# Nanobody against a WGR domain-containing protein: what each mutation does at the interface

## The target and the starting design

The target is a WGR domain-containing protein from Cyanobacteriota; the sequence here may be just one domain of it. The binder is a nanobody, a single antibody domain that usually reaches its target through three loops, CDR1, CDR2 and CDR3. Numbering runs straight along each chain as shown, not by an antibody scheme.

Target: MTSYTISQNSSQLYKNYLIVTRFARAWWWATVIDPSGIELTQGIFCHAEGQSSPREAIERAQRDIDTFDRHQGFYSSGH

Starting design: DVQLQASGGGSVQAGGSLRLSCVASQNILIFLYMGWYRQVPGSQRERVALIAPDASLAAGSVEGRFTISRDNAKNSIYLQMNNLKPEDSAVYYCRAVSDDEYWGQGTQVTVSS

A model of the two together, with the target as the first chain:
Amino acid sequence: MTSYTISQNSSQLYKNYLIVTRFARAWWWATVIDPSGIELTQGIFCHAEGQSSPREAIERAQRDIDTFDRHQGFYSSGH
Amino acid sequence: DVQLQASGGGSVQAGGSLRLSCVASQNILIFLYMGWYRQVPGSQRERVALIAPDASLAAGSVEGRFTISRDNAKNSIYLQMNNLKPEDSAVYYCRAVSDDEYWGQGTQVTVSS
């Protein structure tokens, strides 16, 4: 059990998206906020598993943004 | 319980400036992010600017005119509003987000042409 409820969350701006990390449920997660200030919680931004470090959570969010940004304005790709 | 106290509103002529302040009753480092929102009667609140520990965003309609900042030592965030326009008239609210969200009371900004 960690005692890290007081650790500072990190954040960065990536391609005009705001990424903010948090520690929750024993793992690290990233909240992604789009350029309009909308929190993105659906589709590729919705993850069942957390990450072992804030850095890994950020890197996953950056990959998600890269994928999302490539398809901006389109319907979901034809899965 | 978290309390947010917004201040700094007032009346100003178009082209003028105002600075809003929001003081939190706790260490603002506990929040994921904070921000300013505004509302005119009959409309939904709109996002003006957001700030996190190491990054910030502003709405396109205020980009270049409004700057959000934070001072961790004073548990405060600020909104510097320059080149104000009549359409900026609204009640401005500060908001803080953690597991829950918290809102301040609001401060009126009135810009006359």
């Amino acid at each position: 059990m960690t005692s890290y409820t007081i650790s500072q969350n990190s954040s960065q701006l990536y391609k005009n998206y705001l990424i903010v990390t948090r520690f929750a449920r024993a793992w690290w997660w990233a909240t992604v906020i789009d350029p309009s200030g909308i929190e993105l919680t659906q589709g590729i931004f919705c993850h069942a598993e957390g990450q072992s470090s804030p850095r890994e959570a950020i890197e996953r969010a950056q990959r998600d943004i890269d994928t999302f940004d490539r398809h901006q304005g389109f319907y979901s790709s034809g899965h | 319980d978290v309390q947010l106290q917004a201040s700094g509103g007032g009346s100003v002529q178009a082209g003028g400036s105002l600075r809003l302040s929001c003081v939190a009753s706790q260490n603002i480092l506990i929040f994921l992010y904070m921000g300013w929102y505004r509302q005119v009667p009959g409309s939904q609140r709109e996002r003006v600017a957001l700030i996190a520990p190491d990054a910030s965003l502003a709405a396109g309609s205020v980009e270049g005119r409004f700057t959000i900042s934070r001072d961790n030592a004073k548990n405060s965030i600020y909104l510097q509003m320059n080149n104000l326009k009549p359409e900026d008239s609204a009640v401005y609210y500060c908001r803080a987000v953690s597991d829950d969200e918290y809102w301040g009371q609001g401060t009126q900004v009135t810009v006359s042409s």

The structures are modelled, and every "better" or "worse" below is a structure prediction model's judgement of the interface, not a lab result. The starting design has no settled placement on the target, so there are no trustworthy starting contacts to describe. Each round changes the current lead, meaning the best design so far.

## CDR2: positions 57 and 50, with a change in CDR3

Round 1 makes Leu57Met in CDR2 and Ser98Asp in CDR3. The pair comes out ahead in the prediction and becomes the current lead. The binder now has a confident placement, with Met57 resting against the target's Leu13 and Leu18, while Asp98 makes no steady contact. Methionine is flexible and greasy, which plausibly suits two leucines. Still, leucine is greasy too, and the two mutations arrive together, so neither can claim the gain.

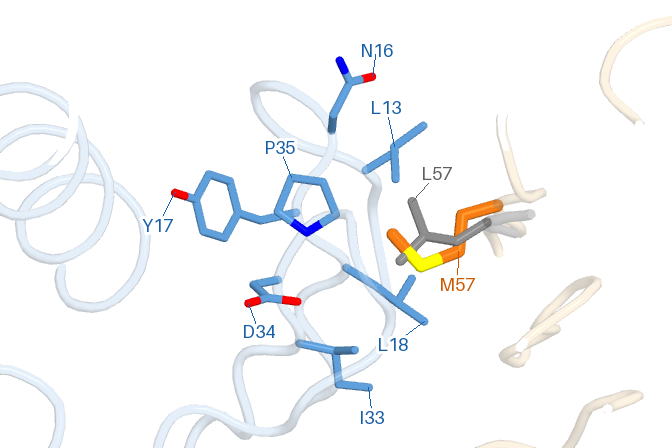
Close-up of Leu57Met near target residues Leu13, Leu18 and Pro35, with the old side chain in gray, the new one in orange and the target's residues in blue. Only one of the repeated predictions is pictured each time, with dashes for its possible hydrogen bonds; the description keeps to bonds found in a majority of the models.

Round 2 makes Leu50Phe, also in CDR2. It ranks far lower, and the round 1 design stays the lead. There, the binder's Leu50 sits against the target's Ile33, a compact greasy contact. With Phe50 the model loses its confident placement altogether. Phenylalanine is just as greasy, so the likelier problem is its bulk and flat ring.

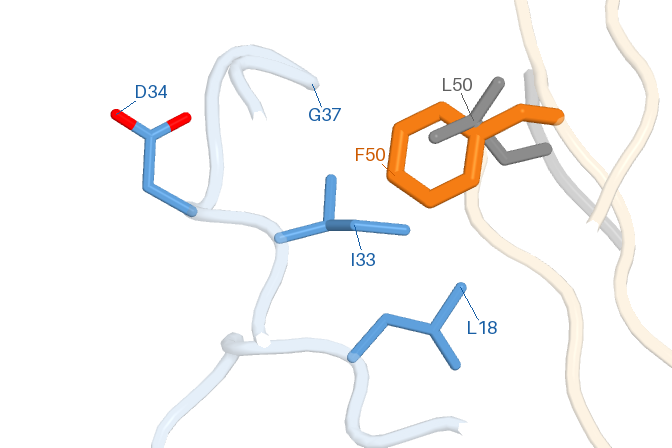
Close-up of Leu50Phe near target residues Leu18, Ile33, Asp34 and Gly37.

## CDR1: positions 32 and 33

Round 3 makes Leu32Glu and Tyr33Glu in CDR1, plus Ser56Gln in CDR2. The triple is expected to be a far weaker binder, so the lead is unchanged. In the lead, Leu32 covers the target's Val20 and Arg22. Tyr33 lies against Ile33 and Glu39 of the target and hydrogen-bonds to Glu39, while Ser56 only grazes Leu13. None of these contacts survives with confidence. A glutamate at position 33 would probably be repelled by the target's Glu39, though the round cannot say which mutation does the most harm.

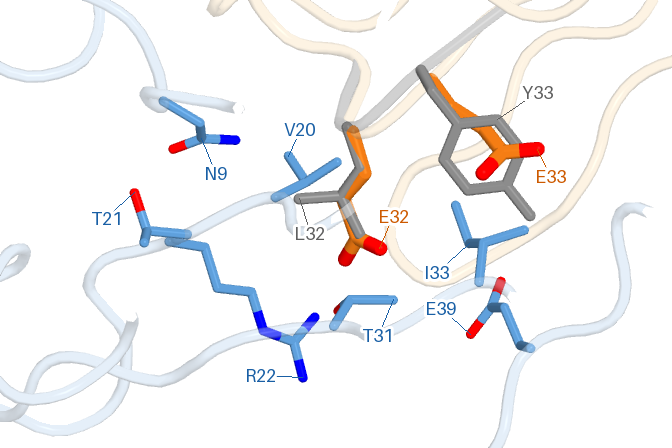
Close-up of Leu32Glu and Tyr33Glu, laid onto the earlier design's pose, near target residues Val20, Arg22, Ile33 and Glu39.

## CDR1 and CDR2: positions 50, 53, 33, 52, 29 and 57

Round 4 makes Leu50Val and Pro53Thr, both in CDR2. The double comes out behind in the prediction and is not kept. Before the change, Leu50 touches the target's Ile33 and Pro53 leans on Asn9; afterwards neither contact is placed with confidence. Valine is greasy but shorter than leucine, so it may reach Ile33 less well. The threonine could equally be responsible.

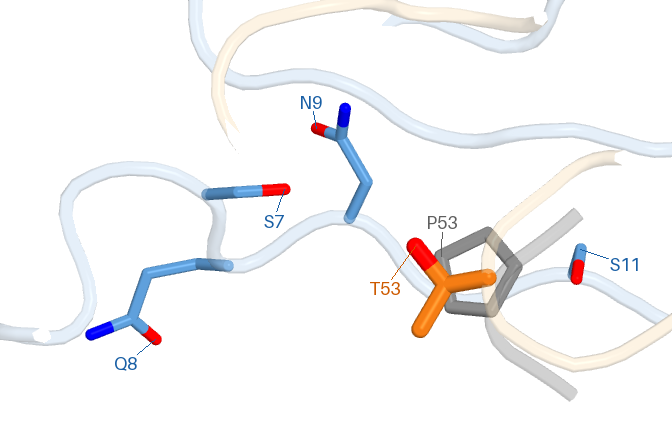
Close-up of Pro53Thr near target residues Ser7, Gln8, Asn9 and Ser11.

Round 5 makes Tyr33Arg alone. It ranks far lower, and the lead stands. On charge alone, arginine might look attractive beside the target's Glu39. But the tyrosine also lies against Ile33, and the confident placement disappears when it goes. The likely reading is that opposite charge does not make up for the lost aromatic ring.

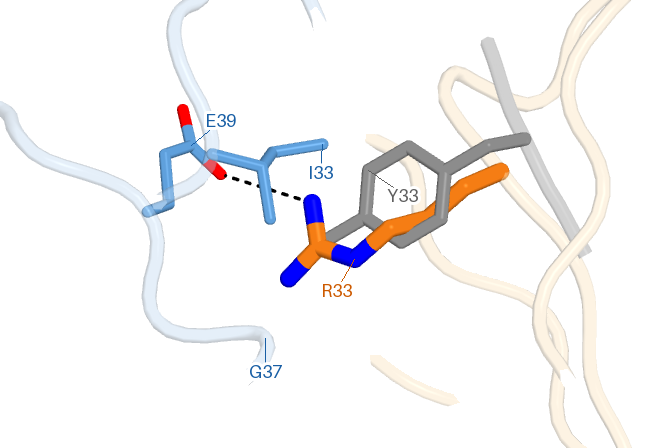
Close-up of Tyr33Arg near target residues Ile33, Gly37 and Glu39.

Round 6 makes Tyr33Trp in CDR1 with Ala52Ser and Pro53Leu in CDR2. This combination is expected to bind far more weakly, and the lead again stays put. It replaces Tyr33's contacts with Ile33 and Glu39, Ala52's contact with the target's Leu18, and Pro53's contact with Asn9, and no confident placement remains. Tryptophan keeps an aromatic ring but is larger and lacks tyrosine's hydroxyl, which may matter here. With three changes at once, that is only a suspicion.

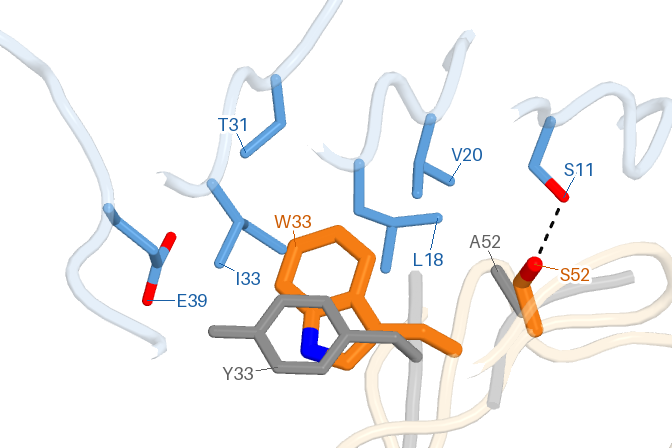
Close-up of Tyr33Trp and Ala52Ser near target residues Leu18, Val20, Ile33 and Glu39.

Round 7 makes Leu29Ser in CDR1 with Pro53Gln and Met57Arg in CDR2. It comes out far behind in the prediction, so the round 1 design remains the lead. In that design Leu29 touches the target's Gln8, Pro53 touches Asn9, and Met57 covers Leu13 and Leu18. All three contacts go, along with the confident placement. Arginine's charge is a poor match for two leucines, which makes Met57Arg a reasonable suspect but not a proven one.

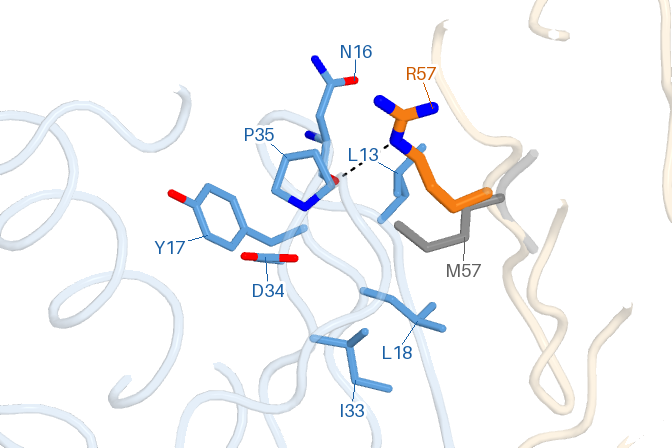
Close-up of Met57Arg near target residues Leu13, Leu18, Ile33 and Pro35.

## CDR2: position 53

Round 8 makes Pro53Val alone. It ranks higher and becomes the current lead. Pro53 had leaned on the target's Asn9; Val53 instead makes a hydrogen bond from its backbone to Ser11. Proline lacks the backbone N–H that other residues have, so removing it may free this stretch to bond. The gain comes despite losses elsewhere, as Leu29 no longer rests on Gln8, nor Ala52 on Leu18.

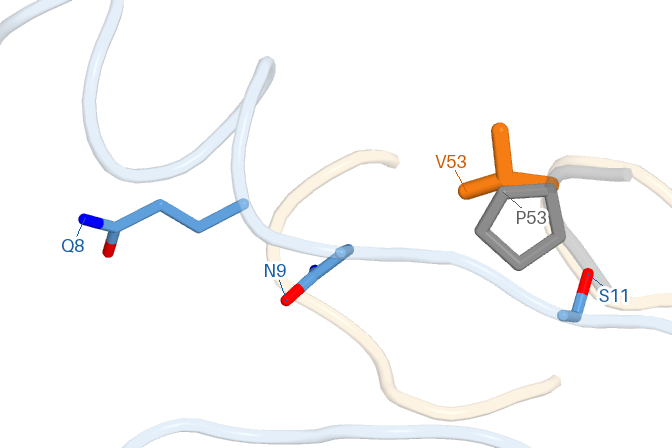
Close-up of Pro53Val near target residues Gln8, Asn9 and Ser11.

## CDR1: positions 33, 29 and 32

Round 9 makes Tyr33Lys. It is expected to be a far weaker binder, and the round 8 design stays the lead. Tyr33 there touches the target's Ile33 and hydrogen-bonds to Glu39, and neither contact is confidently kept. As with arginine, a positive charge facing Glu39 does not seem to replace what the tyrosine ring provides.

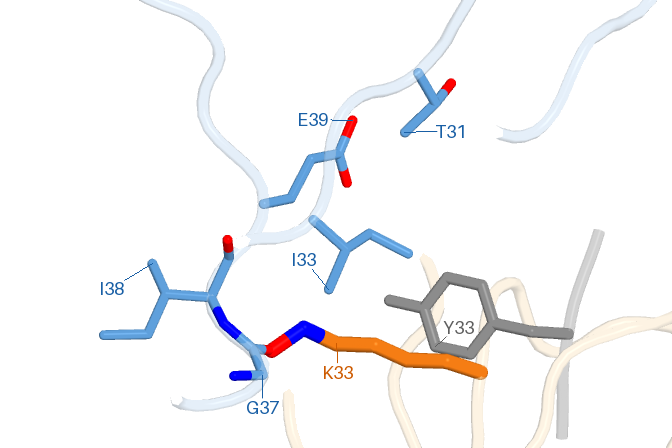
Close-up of Tyr33Lys near target residues Thr31, Ile33, Gly37 and Glu39.

Round 10 makes Leu29Asn. It comes out ahead in the prediction and becomes the new lead. The contacts do not explain why: Leu29 had a backbone hydrogen bond to the target's Asn9, while Asn29 shows no steady contact at all. Asparagine is the more polar side chain, which may suit an exposed spot, but that is a guess.

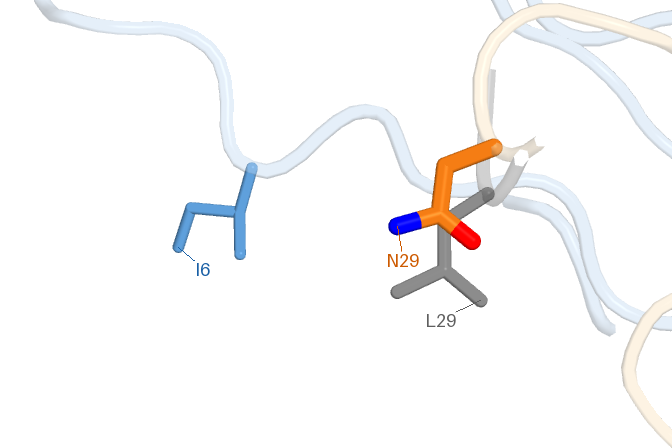
Close-up of Leu29Asn near target residue Ile6.

Round 11 makes Leu32Gln alone. It ranks lower, so the round 10 design is kept. Leu32 covers the target's Val20 and Arg22. Gln32 stays against Arg22 and gains a hydrogen bond to Thr31, but loses Val20. In this setting, the new polar contact apparently does not pay for the lost greasy one.

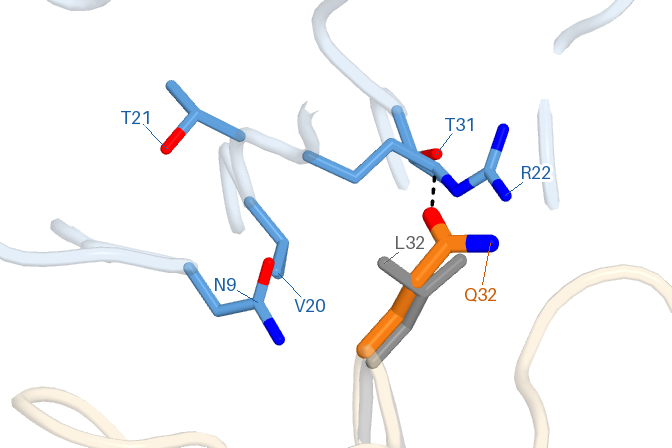
Close-up of Leu32Gln near target residues Val20, Thr21, Arg22 and Thr31.

## CDR2 and CDR3: positions 52, 58 and 99, with 32, 53 and 56

Round 12 makes Ala52Gly alone. It is expected to be a far weaker binder and is set aside. Ala52 has only light contact with the target's Ser11 and Val20, and Gly52 keeps just the touch on Ser11. Nearby, Tyr33 gains Val20, while Met57 trades Leu13 for Pro35. Such small shifts do not account for so large a drop; glycine's added flexibility in the loop is one possibility.

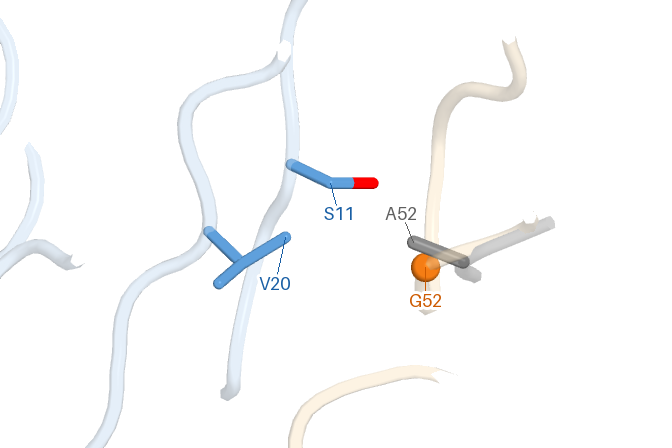
Close-up of Ala52Gly near target residues Ser11 and Val20.

Round 13 makes Leu32Gln again, now with Ala58Tyr in CDR2 and Asp99Gly in CDR3. The trio ranks higher and takes over as the lead. Gln32 now lies along the target's Val20, Thr21 and Arg22 and hydrogen-bonds to Thr31. Asp99 had a salt bridge with Arg22, of which Gly99 keeps only a faint touch, and position 58 has no steady contact before or after. Tyr33 also gains Val20 and Leu50 gains Leu18, while Asp54 lets go of Ser11. Since Leu32Gln falls short by itself, its value seems to depend on its companions, perhaps because losing Asp99 changes the surroundings of Arg22.

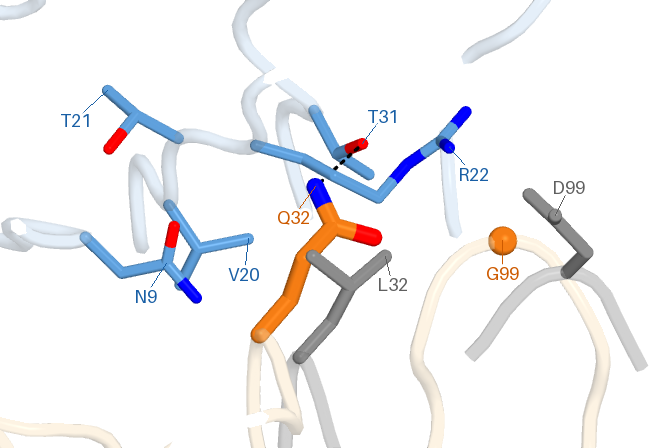
Close-up of Leu32Gln and Asp99Gly near target residues Val20, Thr21, Arg22 and Thr31.

Round 14 makes Ala52Gly, Val53Ala and Ser56Ala, all in CDR2. The result comes out ahead in the prediction and becomes the current lead. Gly52 and Ala56 keep the same light touches as their predecessors, on Ser11 and Val20 and on Leu13. Ala53 keeps its backbone hydrogen bond to Ser11 and adds contact with Ser10. Elsewhere, Asn29 gains a backbone hydrogen bond to Asn9, and Asp54 a hydrogen bond to Ser11. Smaller side chains may let the loop lie closer, but the credit belongs to the set. Ala52Gly had failed alone, on an earlier lead.

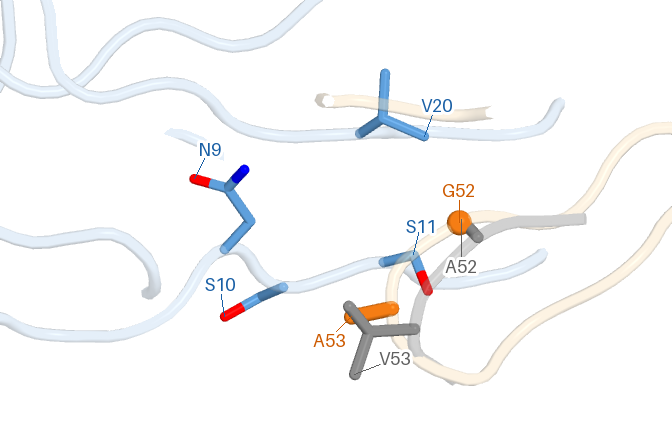
Close-up of Val53Ala and Ala52Gly near target residues Asn9, Ser10, Ser11 and Val20.

## CDR1: positions 29 and 31

Round 15 makes Asn29Pro and Phe31Gly. The pair ranks lower, leaving the round 14 design in the lead. There, Asn29 and Phe31 each make a backbone hydrogen bond to the target's Asn9. Pro29 is left with a faint touch on Ile6, and Gly31 with faint touches on Ile6 and Asn9. Proline's missing N–H and glycine's looseness could both disturb this backbone pairing, and the round does not separate them.

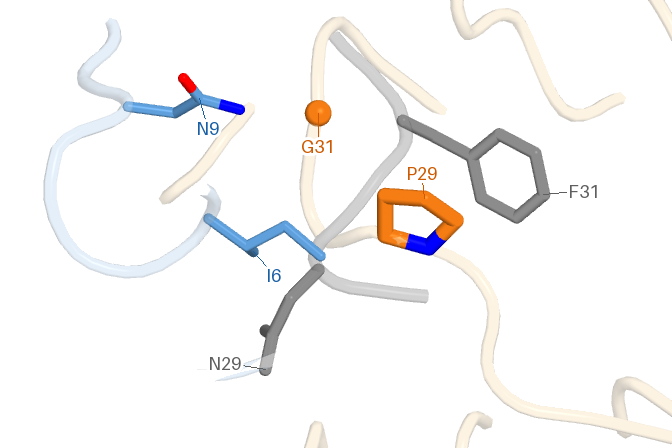
Close-up of Asn29Pro and Phe31Gly near target residues Ile6 and Asn9.

## CDR2: positions 57 and 50 again

Round 16 makes Met57Glu. It is expected to be a far weaker binder, and the lead is unchanged. Glu57 still lies against the target's Leu18, as Met57 does, but Leu50 loses its own contact with that leucine. A negative charge in greasy surroundings is the probable cost.

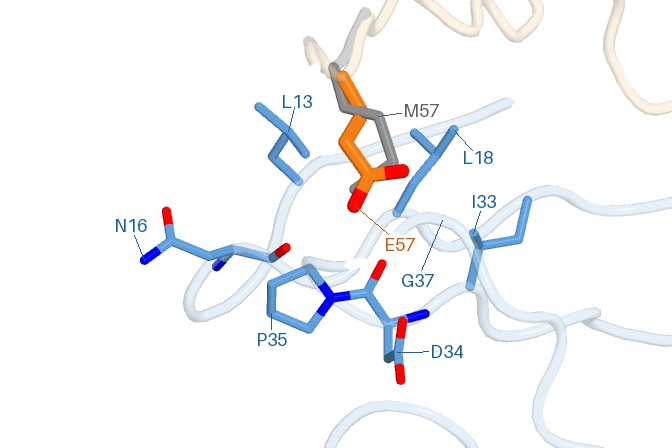
Close-up of Met57Glu near target residues Leu13, Leu18, Ile33 and Pro35.

Round 17 makes Leu50Tyr. It comes out far behind in the prediction and is not carried forward. In the lead, Leu50 touches both Leu18 and Ile33 of the target; with Tyr50 the confident placement is gone. As with phenylalanine, a large ring seems to be more than this spot accepts.

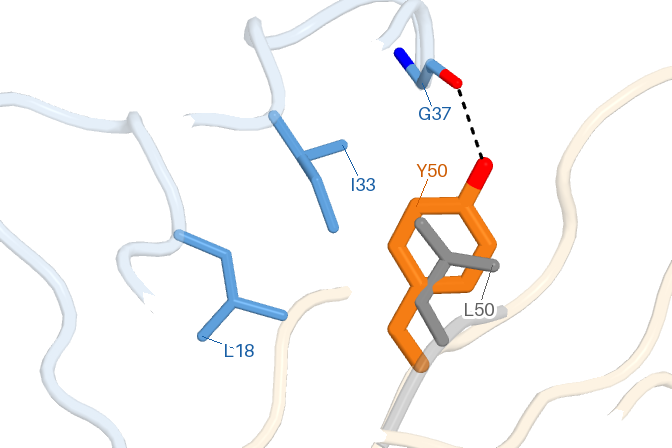
Close-up of Leu50Tyr near target residues Leu18, Ile33 and Gly37.

## The final design

The overall best is the round 14 design, expected to be a far stronger binder than the starting one.

Final design: DVQLQASGGGSVQAGGSLRLSCVASQNINIFQYMGWYRQVPGSQRERVALIGADAAMYAGSVEGRFTISRDNAKNSIYLQMNNLKPEDSAVYYCRAVDGDEYWGQGTQVTVSS

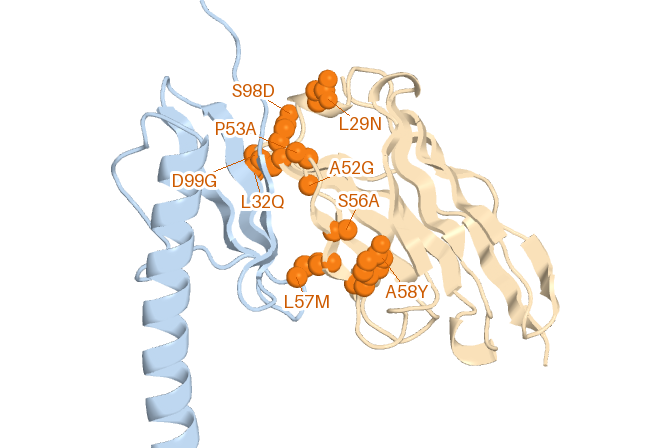
The whole final complex, with the target in pale blue, the binder in pale orange and the side chains that differ from the start as orange spheres.

## What this target wants from a binder

The predictions favor a greasy centre in CDR2. Position 50 wants leucine, against the target's Leu18 and Ile33: both large aromatics fail alone, and valine fails in company. Position 57 wants an uncharged, greasy side chain such as methionine; glutamate fails alone, and arginine fails within a triple.

In CDR1, position 33 wants tyrosine, which touches Val20, Ile33 and Glu39 and hydrogen-bonds to Glu39. Lysine and arginine each fail alone, while glutamate and tryptophan fail only in combinations. Position 32 depends on context: glutamine works beside the round 13 changes but not by itself.

Along the target's Asn9 to Gln12, the predictions favor backbone hydrogen bonding, from Asn29 and Phe31 in CDR1 and from Ala53, Asp54 and Ala55 in CDR2. Small or modest residues suit position 53, where valine beats proline and alanine then succeeds as part of a set. Glycine at position 52 is good only in the right company. Proline at 29 and glycine at 31 are best avoided together.

Two further contacts complete the predicted interface. Arg47, in the framework, hydrogen-bonds to the backbone of Pro35 and lies against Ser36 and Gly37, and Asp98 in CDR3 makes a backbone hydrogen bond to Arg22. Arg47 is never varied and Asp98 never tested alone, so keeping both is the cautious choice, not a proven need.